# Nanobody design against a DUF493 domain-containing protein from Cytophagales

Target sequence: MSTDHEEQIARFKEKLEAQHKFPGPYLFKFIVPSAKIAELKGKVLKGVSWIEKPSRNGRFVSLTAKVRVKSSDEVIQVYQKAKEVEGLMSL

Starting nanobody (both chains are numbered sequentially): EVQLVESGGGLVQPGGSLRLSCAASGGTSSSNTVGWFRQAPGKEREFVAAIDTFIGATAYADSVKGRFTISADNSKNTAYLQMNSLKPEDTAVYYCAKYAGLYPDDWGQGTLVTVSS

Predicted complex (target, then binder):
Amino acid sequence: MSTDHEEQIARFKEKLEAQHKFPGPYLFKFIVPSAKIAELKGKVLKGVSWIEKPSRNGRFVSLTAKVRVKSSDEVIQVYQKAKEVEGLMSL
Amino acid sequence: EVQLVESGGGLVQPGGSLRLSCAASGGTSSSNTVGWFRQAPGKEREFVAAIDTFIGATAYADSVKGRFTISADNSKNTAYLQMNSLKPEDTAVYYCAKYAGLYPDDWGQGTLVTVSS
Repeated sequence: MSTDHEEQIARFKEKLEAQHKFPGPYLFKFIVPSAKIAELKGKVLKGVSWIEKPSRNGRFVSLTAKVRVKSSDEVIQVYQKAKEVEGLMSL
Repeated sequence: EVQLVESGGGLVQPGGSLRLSCAASGGTSSSNTVGWFRQAPGKEREFVAAIDTFIGATAYADSVKGRFTISADNSKNTAYLQMNSLKPEDTAVYYCAKYAGLYPDDWGQGTLVTVSS
């Protein structure tokens, strides 16, 4: 049981490497509460251009960035920092 | 195409518990976020809970916080909704769905939960 987290990361890494070539482009897409947009941008992928689409009631925003990444580990590190944002979902 | 199949619904007394399952099949989608929704007769479909199956983040509607728990088993491509302390107002058809954006786009057919004495 203590290795379940490590096994899940390893499975996700295998899926990333099967579906993408590294280095190369990766599409990051997140959903956050509207109040958390600045927090997310401050934690991950600084200086990138984000495409933002608000929900109909304005409570949530999807944020999309296409970024060149060096490795699957870089993708995982972005997700792990992003999860610190309360209310965030990754797509 | 991914197919989603809900199971685990039934009749339960108030205060009881049920566990719903959402099994994905027909495609090996790596979609990260699965949600549960419900629709009571004469009402609009409403959000219940969601889980990001990679980072483990969850979200719950206020009406179910503390009573419902969403989880996932990625080795089985299955998400679960554990429903405790059930109330008559939880009576609804429960649907699972996968998100591709702000709104889900792949839906299951639903499983009926009836909470009644």

All structures and binding effects described here were computed and would need confirmation by experiment.

## Trial 1: Leu102Gln + Tyr103His

With Leu102Gln + Tyr103His, the binder ended up far worse in predicted binding than the starting design, which remained the incumbent. In CDR3, Leu102 had packed against target Ile31, Lys53, Pro54, Ser55, Val61 and Ser62, while Tyr103 lay against target Arg56 and hydrogen-bonded to its backbone. The variant could not be placed reliably. Polar glutamine may have suited the partly nonpolar patch poorly, though the substitutions were not separated.

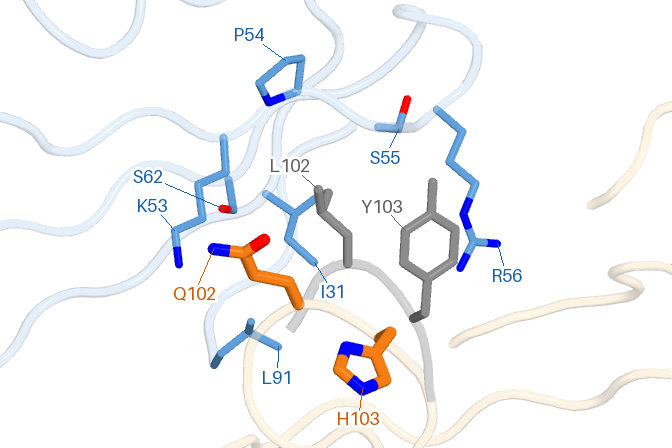
Leu102Gln + Tyr103His laid onto the earlier pose near target Ile31, Pro54 and Arg56, with old side chains gray, new ones orange and target residues blue. Each close-up shows one of several predicted models, with close polar atoms joined by dashes; the text follows the consensus of the predictions, so the two can differ.

## Trial 2: Asn32Tyr + Ala57Ser + Ala100Ser

Within the binder, Asn32Tyr + Ala57Ser + Ala100Ser sharply decreased predicted affinity. Asn32 in CDR1 had hydrogen-bonded to target Ser90, Ala57 in CDR2 had touched target Met89, and the backbone of Ala100 in CDR3 had bonded to target Lys29. No dependable binding geometry emerged. Added bulk at 32 or polarity at the alanine positions could each have contributed.

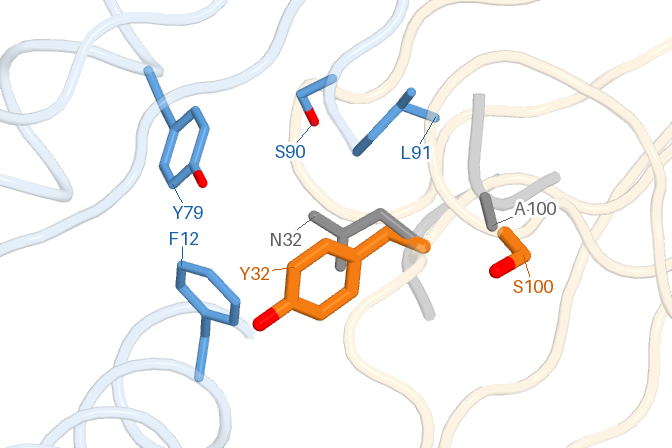
Asn32Tyr and Ala100Ser laid onto the earlier pose near target Phe12, Tyr79, Ser90 and Leu91.

## Trial 3: Asn32Asp + Ile55Pro

For binding to the target, Asn32Asp + Ile55Pro was predicted to be highly detrimental. Aspartate removed the side-chain hydrogen-bond donor from the residue bonded to target Ser90. Proline replaced a CDR2 isoleucine that had packed against target Lys83, and may have distorted the loop. With the variant's placement uncertain, neither explanation could be checked.

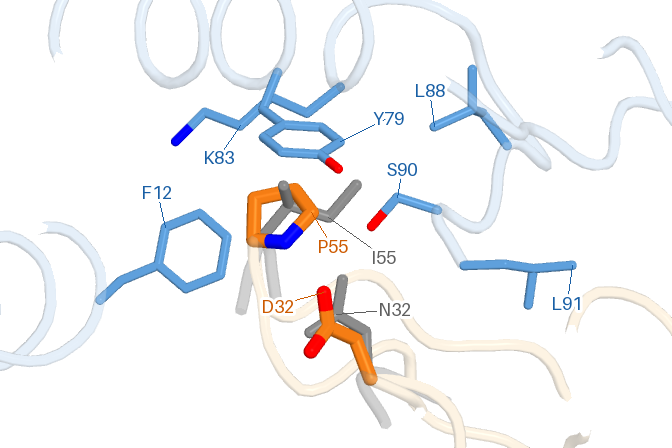
Asn32Asp + Ile55Pro laid onto the earlier pose near target Tyr79, Lys83 and Ser90.

## Trial 4: Thr33Pro + Phe54Arg

The verdict on Thr33Pro + Phe54Arg was a large predicted loss of binding. Thr33 in CDR1 had hydrogen-bonded to the backbone of target Ser90, and Phe54 in CDR2 had rested against Phe12 and Tyr79 on the target's helices. The pair gave up a hydroxyl and an aromatic ring, and no convincing arrangement replaced the original.

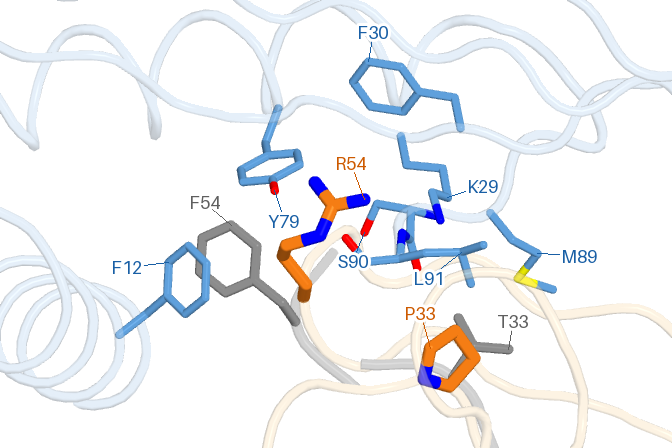
Thr33Pro + Phe54Arg laid onto the earlier pose near target Phe12, Tyr79, Met89 and Ser90.

## Trial 5: Leu102Val + Tyr103Ser

The binder with Leu102Val + Tyr103Ser was expected to bind less avidly than the incumbent. Both CDR3 side chains became smaller, possibly reducing coverage of the target's Ile31 patch and Arg56 loop. The modelled complex was too uncertain to show which substitution mattered.

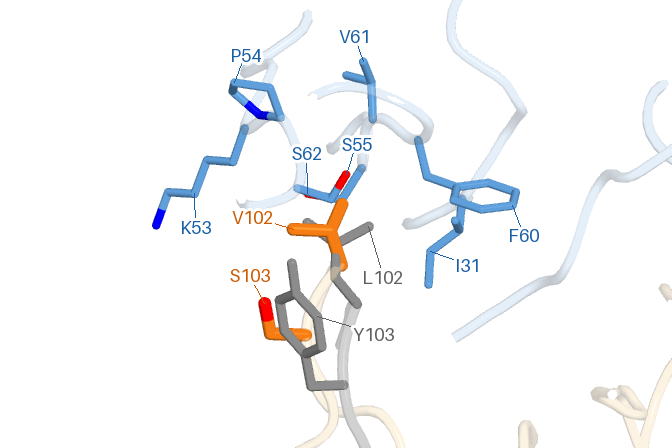
Leu102Val + Tyr103Ser near target Ile31, Pro54, Ser55 and Val61.

## Trial 6: Phe54Arg

With Phe54Arg, the binder ranked far below the incumbent in predicted binding. Tested alone, the exchange of an aromatic ring for a flexible, charged chain was enough to leave the complex ill-defined. In this background, the binder apparently relied on Phe54 packing against target Phe12 and Tyr79.

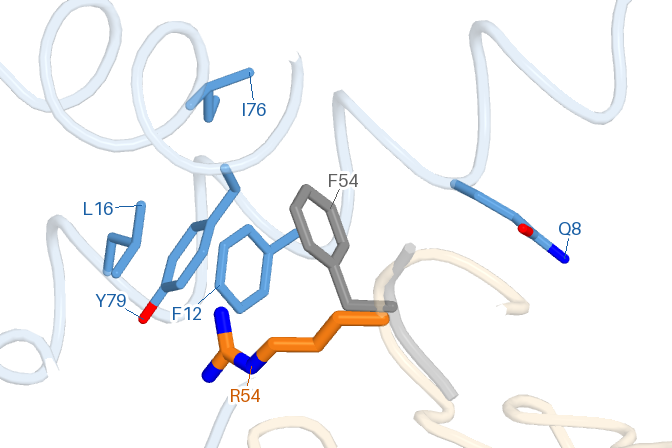
Phe54Arg laid onto the earlier pose near target Gln8, Phe12 and Tyr79.

## Trial 7: Thr33Pro + Phe54Arg + Tyr103Asp

With Thr33Pro + Phe54Arg + Tyr103Asp, the binder ended up far better in predicted binding and became the incumbent. It also shifted on the target. Pro33 traded threonine's hydrogen bond for packing against target Met89 and Ser90. Arg54 kept contact with target Phe12 and hydrogen-bonded to Ser90 and the backbone of Leu91, the target's last residue. Asp103 preserved the bond to the backbone of target Arg56 and packed against that residue and Ser55.

Binder Phe47, in the framework, now met target Phe60, while binder Ala50 and Asp52 met target Met89. Binder Asn32 lost its bond to target Ser90, Asp52 its packing there, and Ile55 its packing on target Lys83.

Only Tyr103Asp distinguished this variant from trial 4, so it made the difference in the presence of Pro33 and Arg54. A small acidic residue beside the target's basic Arg56 may have favored the new orientation, although no salt bridge was seen and the substitution was never tested alone.

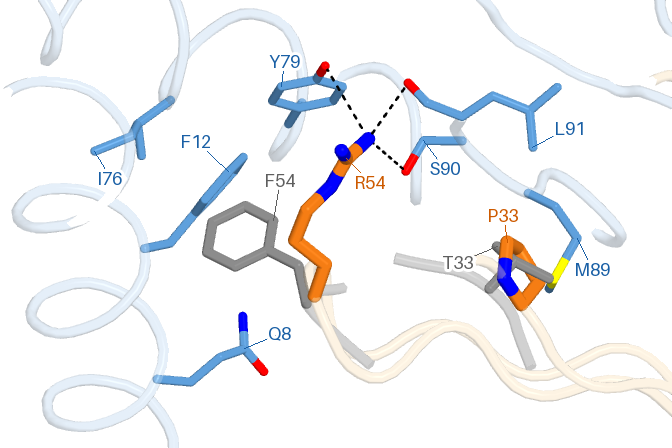
Thr33Pro and Phe54Arg near target Phe12, Met89, Ser90 and Leu91.

## Trial 8: Ala59Gly + Leu102Met

Within the binder, Ala59Gly + Leu102Met greatly decreased predicted affinity. Ala59 in CDR2 had packed against target Gly87, whereas glycine only grazed Glu86 and Gly87. Met102 reached target Lys53 but lost Ile31, Phe60 and Val61, the hydrophobic core of its patch. Binder Lys65 also lost a salt bridge to target Glu86, and the Ile55 backbone its bond to target Gln8. New packing by binder Pro33 and Ala57 apparently did not compensate.

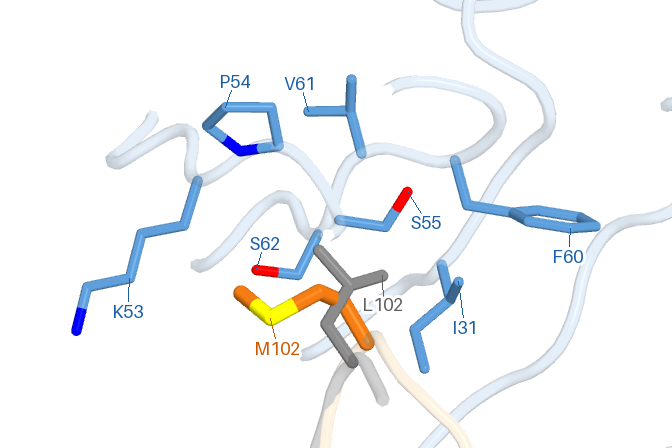
Leu102Met near target Ile31, Lys53, Phe60 and Val61.

## Trial 9: Ile55Thr + Gly56Ser

For binding to the target, Ile55Thr + Gly56Ser was computed to be strongly detrimental. Binder Ile55 had packed against target Tyr79, with its backbone bonded to target Gln8 and Lys83, which binder Gly56 merely brushed. The variant had no trustworthy placement. Threonine offered less hydrophobic surface, and serine may have restricted a turn that needed glycine's flexibility.

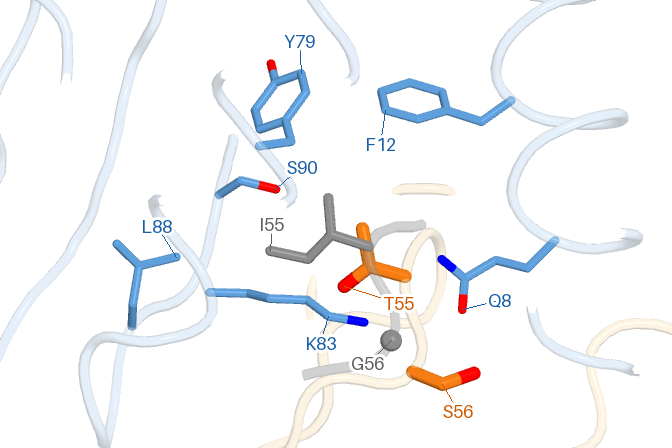
Ile55Thr + Gly56Ser laid onto the earlier pose near target Gln8, Tyr79 and Lys83.

## Trial 10: Leu102Ile

The verdict on Leu102Ile was a predicted gain in binding, and it became the incumbent. Isoleucine kept target Ile31, Ser55, Phe60, Val61 and Ser62 and let go of Pro54. Binder Tyr99 in CDR3 moved from target Ile31 to Met89, and binder Pro33 stopped packing on target Ser90. These contacts did not clearly explain the gain, but a beta-branched side chain may have fitted the target's strands better in this orientation.

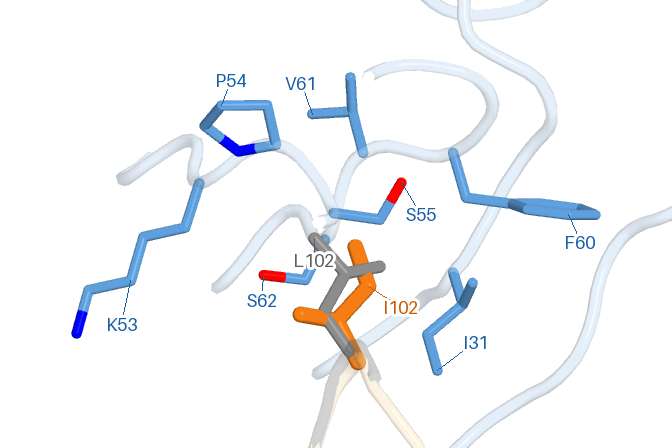
Leu102Ile near target Ile31, Phe60, Val61 and Ser62.

## Trial 11: Pro33Asp + Asp52Glu + Ala59Gly

The binder with Pro33Asp + Asp52Glu + Ala59Gly was expected to bind far less avidly than the incumbent, and its position was unresolved. Pro33 and Asp52 had both packed against target Met89, and Asp52 in CDR2 had bonded to the side chain and backbone of target Ser90. A new charge beside methionine, a longer acid at 52, or loss of the Ala59 methyl against target Gly87 could each have been responsible.

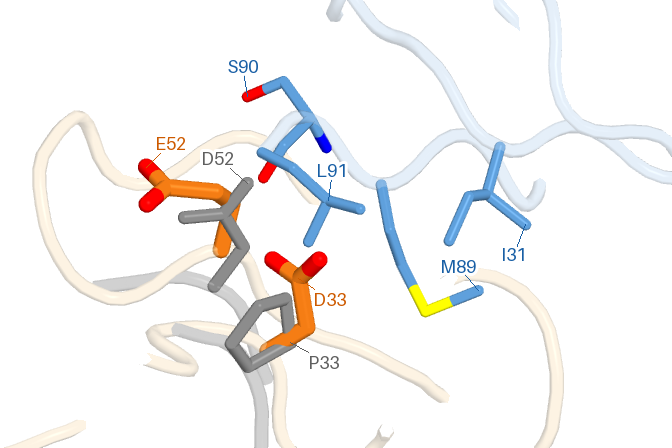
Pro33Asp and Asp52Glu near target Met89, Ser90 and Leu91.

## Trial 12: Ile55Arg

With Ile55Arg, the binder ranked far below the incumbent in predicted binding. Ile55 had packed against target Phe12 and Tyr79 while its backbone bonded to target Gln8 and Lys83. No credible complex was obtained with arginine. A long, positive side chain probably suited neither the aromatic surface nor the nearby lysine.

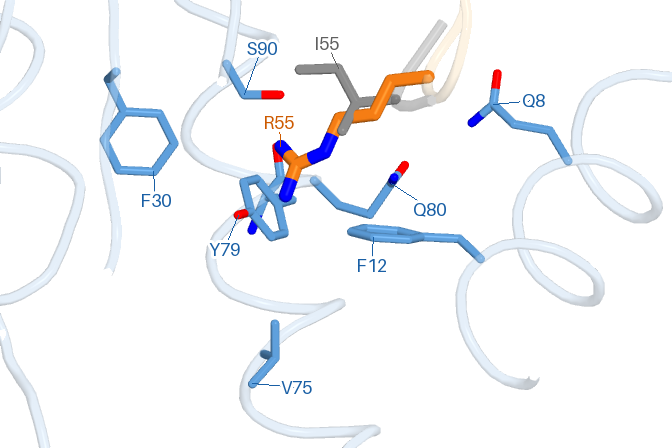
Ile55Arg laid onto the earlier pose near target Gln8, Phe12 and Tyr79.

## Trial 13: Arg54Gly

With Arg54Gly, the binder ended up much worse in predicted binding, without a reliable placement. Arg54 had packed against target Phe12 and hydrogen-bonded to target Tyr79, Ser90 and the Leu91 backbone. Glycine could supply none of this. Arginine had been unfavorable in the starting background, but after the shift it appeared to tie the target's helices to its C-terminal tail.

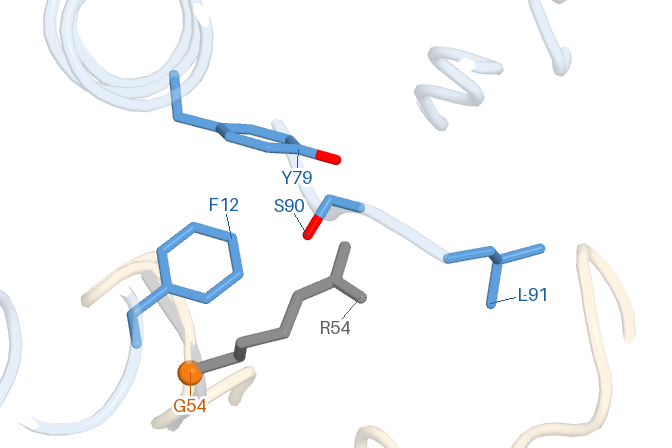
Arg54Gly laid onto the earlier pose near target Phe12, Tyr79, Ser90 and Leu91.

## Trial 14: Ala59Leu + Tyr99Asn + Ile102Leu

Within the binder, Ala59Leu + Tyr99Asn + Ile102Leu steeply decreased predicted affinity. Leu59 packed against target Phe60 instead of Gly87, and binder Phe47 lost Phe60, suggesting displacement by the larger residue. Asn99 touched target Leu91 instead of Met89. Leu102 lost target Phe60 and Val61, and reversed the favorable substitution of trial 10. Binder Arg54 and Ile55 gained some packing but lost their bonds to target Ser90 and Lys83, respectively.

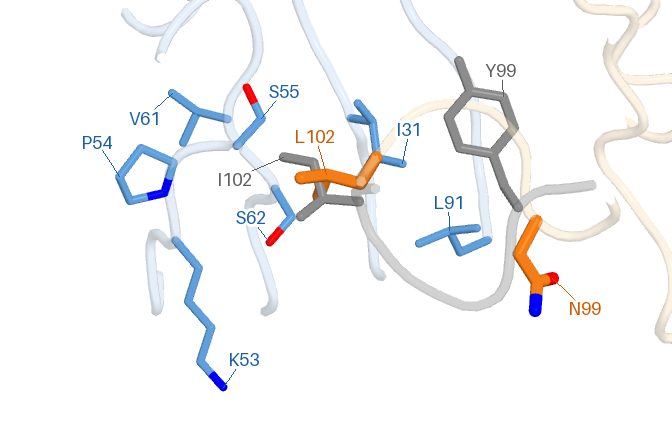
Tyr99Asn and Ile102Leu near target Ile31, Val61, Ser62 and Leu91.

## Trial 15: Gly101Arg + Ile102Val

For binding to the target, Gly101Arg + Ile102Val was predicted to be beneficial, and the variant became the incumbent. Arg101 in CDR3, like the glycine before it, only skimmed target Ile31 and Leu91. Val102 gave up target Ile31 but held Ser55, Phe60, Val61 and Ser62, and binder Pro33 gained target Leu91. These small changes left the gain unexplained, and neither substitution could be credited alone. Valine had been part of a weaker predicted binder in trial 5, but with different neighbors and before the shift.

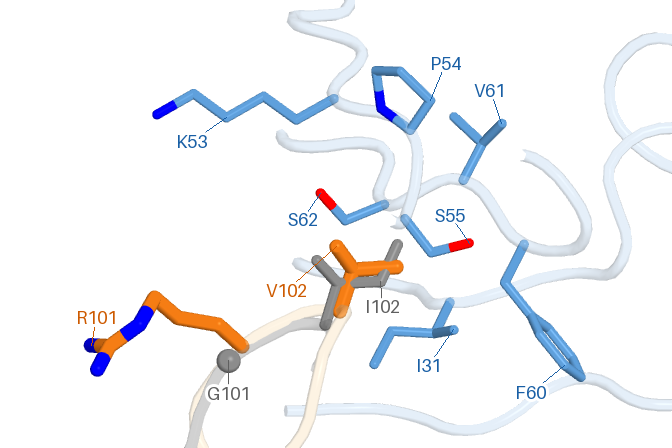
Gly101Arg + Ile102Val near target Ile31, Phe60, Val61 and Ser62.

## Trial 16: Pro33Gln + Gly56Met

The verdict on Pro33Gln + Gly56Met was a large predicted loss of binding, with no well-defined complex. Pro33 had offered a compact, nonpolar ring to target Met89 and Leu91, which polar glutamine would imitate poorly. Methionine may also have crowded the CDR2 turn, where glycine passed close to target Gln8 and Lys83.

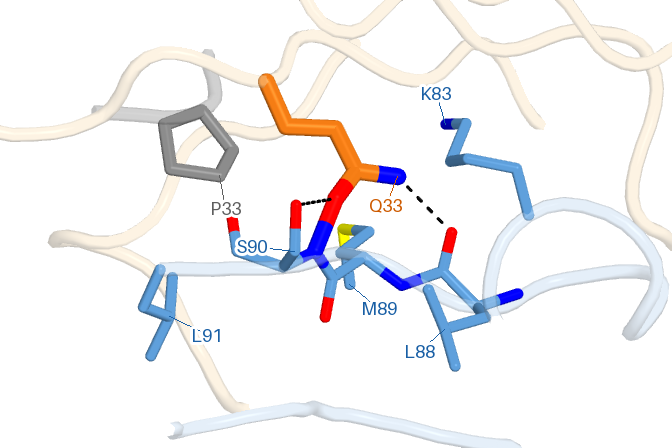
Pro33Gln near target Met89, Ser90 and Leu91.

## Trial 17: Ala57Arg

The binder with Ala57Arg was expected to bind much less avidly than the incumbent. Ala57 had made only slight contact with target Leu88, yet this single substitution left the placement uncertain. The old contact did not explain so large an effect; there may have been no room for a long, charged side chain.

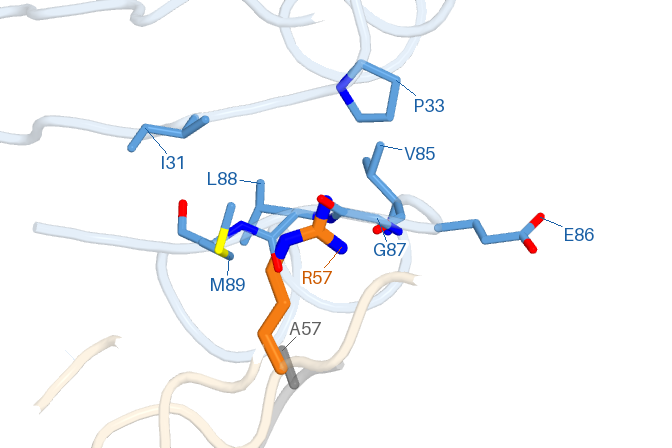
Ala57Arg laid onto the earlier pose near target Glu86, Gly87, Leu88 and Met89.

## Trial 18: Gly56Lys + Thr58Arg + Tyr99Pro

With Gly56Lys + Thr58Arg + Tyr99Pro, the binder ranked far below the incumbent in predicted binding and could not be positioned with confidence. Binder Gly56 and Thr58 had lain at the margins of target Lys83 and Gly87, respectively, and Tyr99 had packed against target Met89. Bulky positive residues in CDR2 and a proline in CDR3 were both plausible causes.

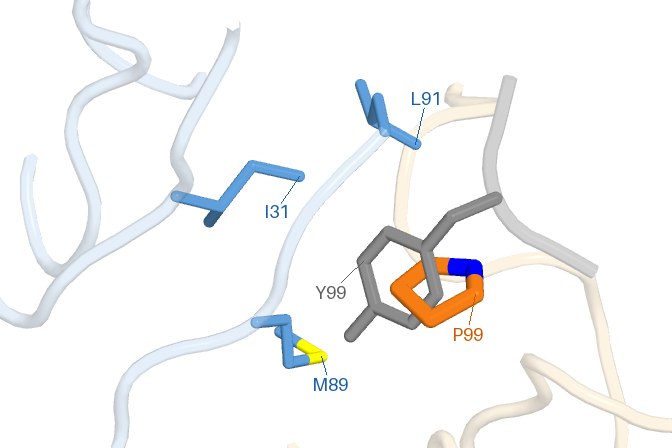
Tyr99Pro laid onto the earlier pose near target Ile31, Met89 and Leu91.

## The best design and what the target wants

The best design came from trial 15 and carried Thr33Pro + Phe54Arg + Gly101Arg + Leu102Val + Tyr103Asp. It was predicted to bind far better than the start, with a confidently modelled interface.

Final sequence: EVQLVESGGGLVQPGGSLRLSCAASGGTSSSNPVGWFRQAPGKEREFVAAIDTRIGATAYADSVKGRFTISADNSKNTAYLQMNSLKPEDTAVYYCAKYARVDPDDWGQGTLVTVSS

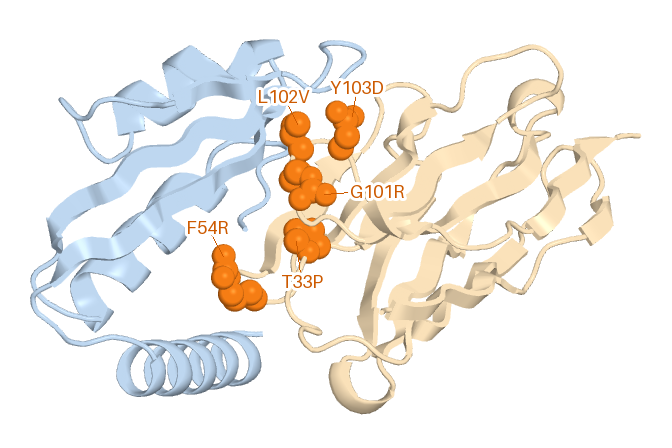
The final complex, with the target pale blue, the binder pale orange and side chains that differ from the start as orange spheres.

The predictions favored a binder built around the target's tail, Met89 to Leu91. Binder Pro33, Ala50, Asp52 and Tyr99 packed around Met89, while the short acid Asp52 and the long donor Arg54 hydrogen-bonded to Ser90. Hydrophobic Ile55 covered target Phe12 and Tyr79, and the CDR2 backbone bonded to target Gln8 and Lys83.

On the target's strands, the predictions favored a beta-branched hydrophobic residue at binder position 102, next to Asp103 at the target's Arg56 loop. Pro33, Arg54 and Asp103 are best kept as a set, since the first two were unfavorable without the third. The framework also took part, with binder Phe47 on target Phe60 and Lys65 paired with target Glu86.

The clearest substitutions to avoid were arginine at binder positions 55 and 57 and, in the shifted orientation, glycine at 54. Replacing binder Gly56 or Ala59, or putting a polar residue in place of Pro33, also went with poorer predicted binding, though only in combinations. The predictions thus favored keeping CDR2 compact from 56 to 59, even where it made little direct contact.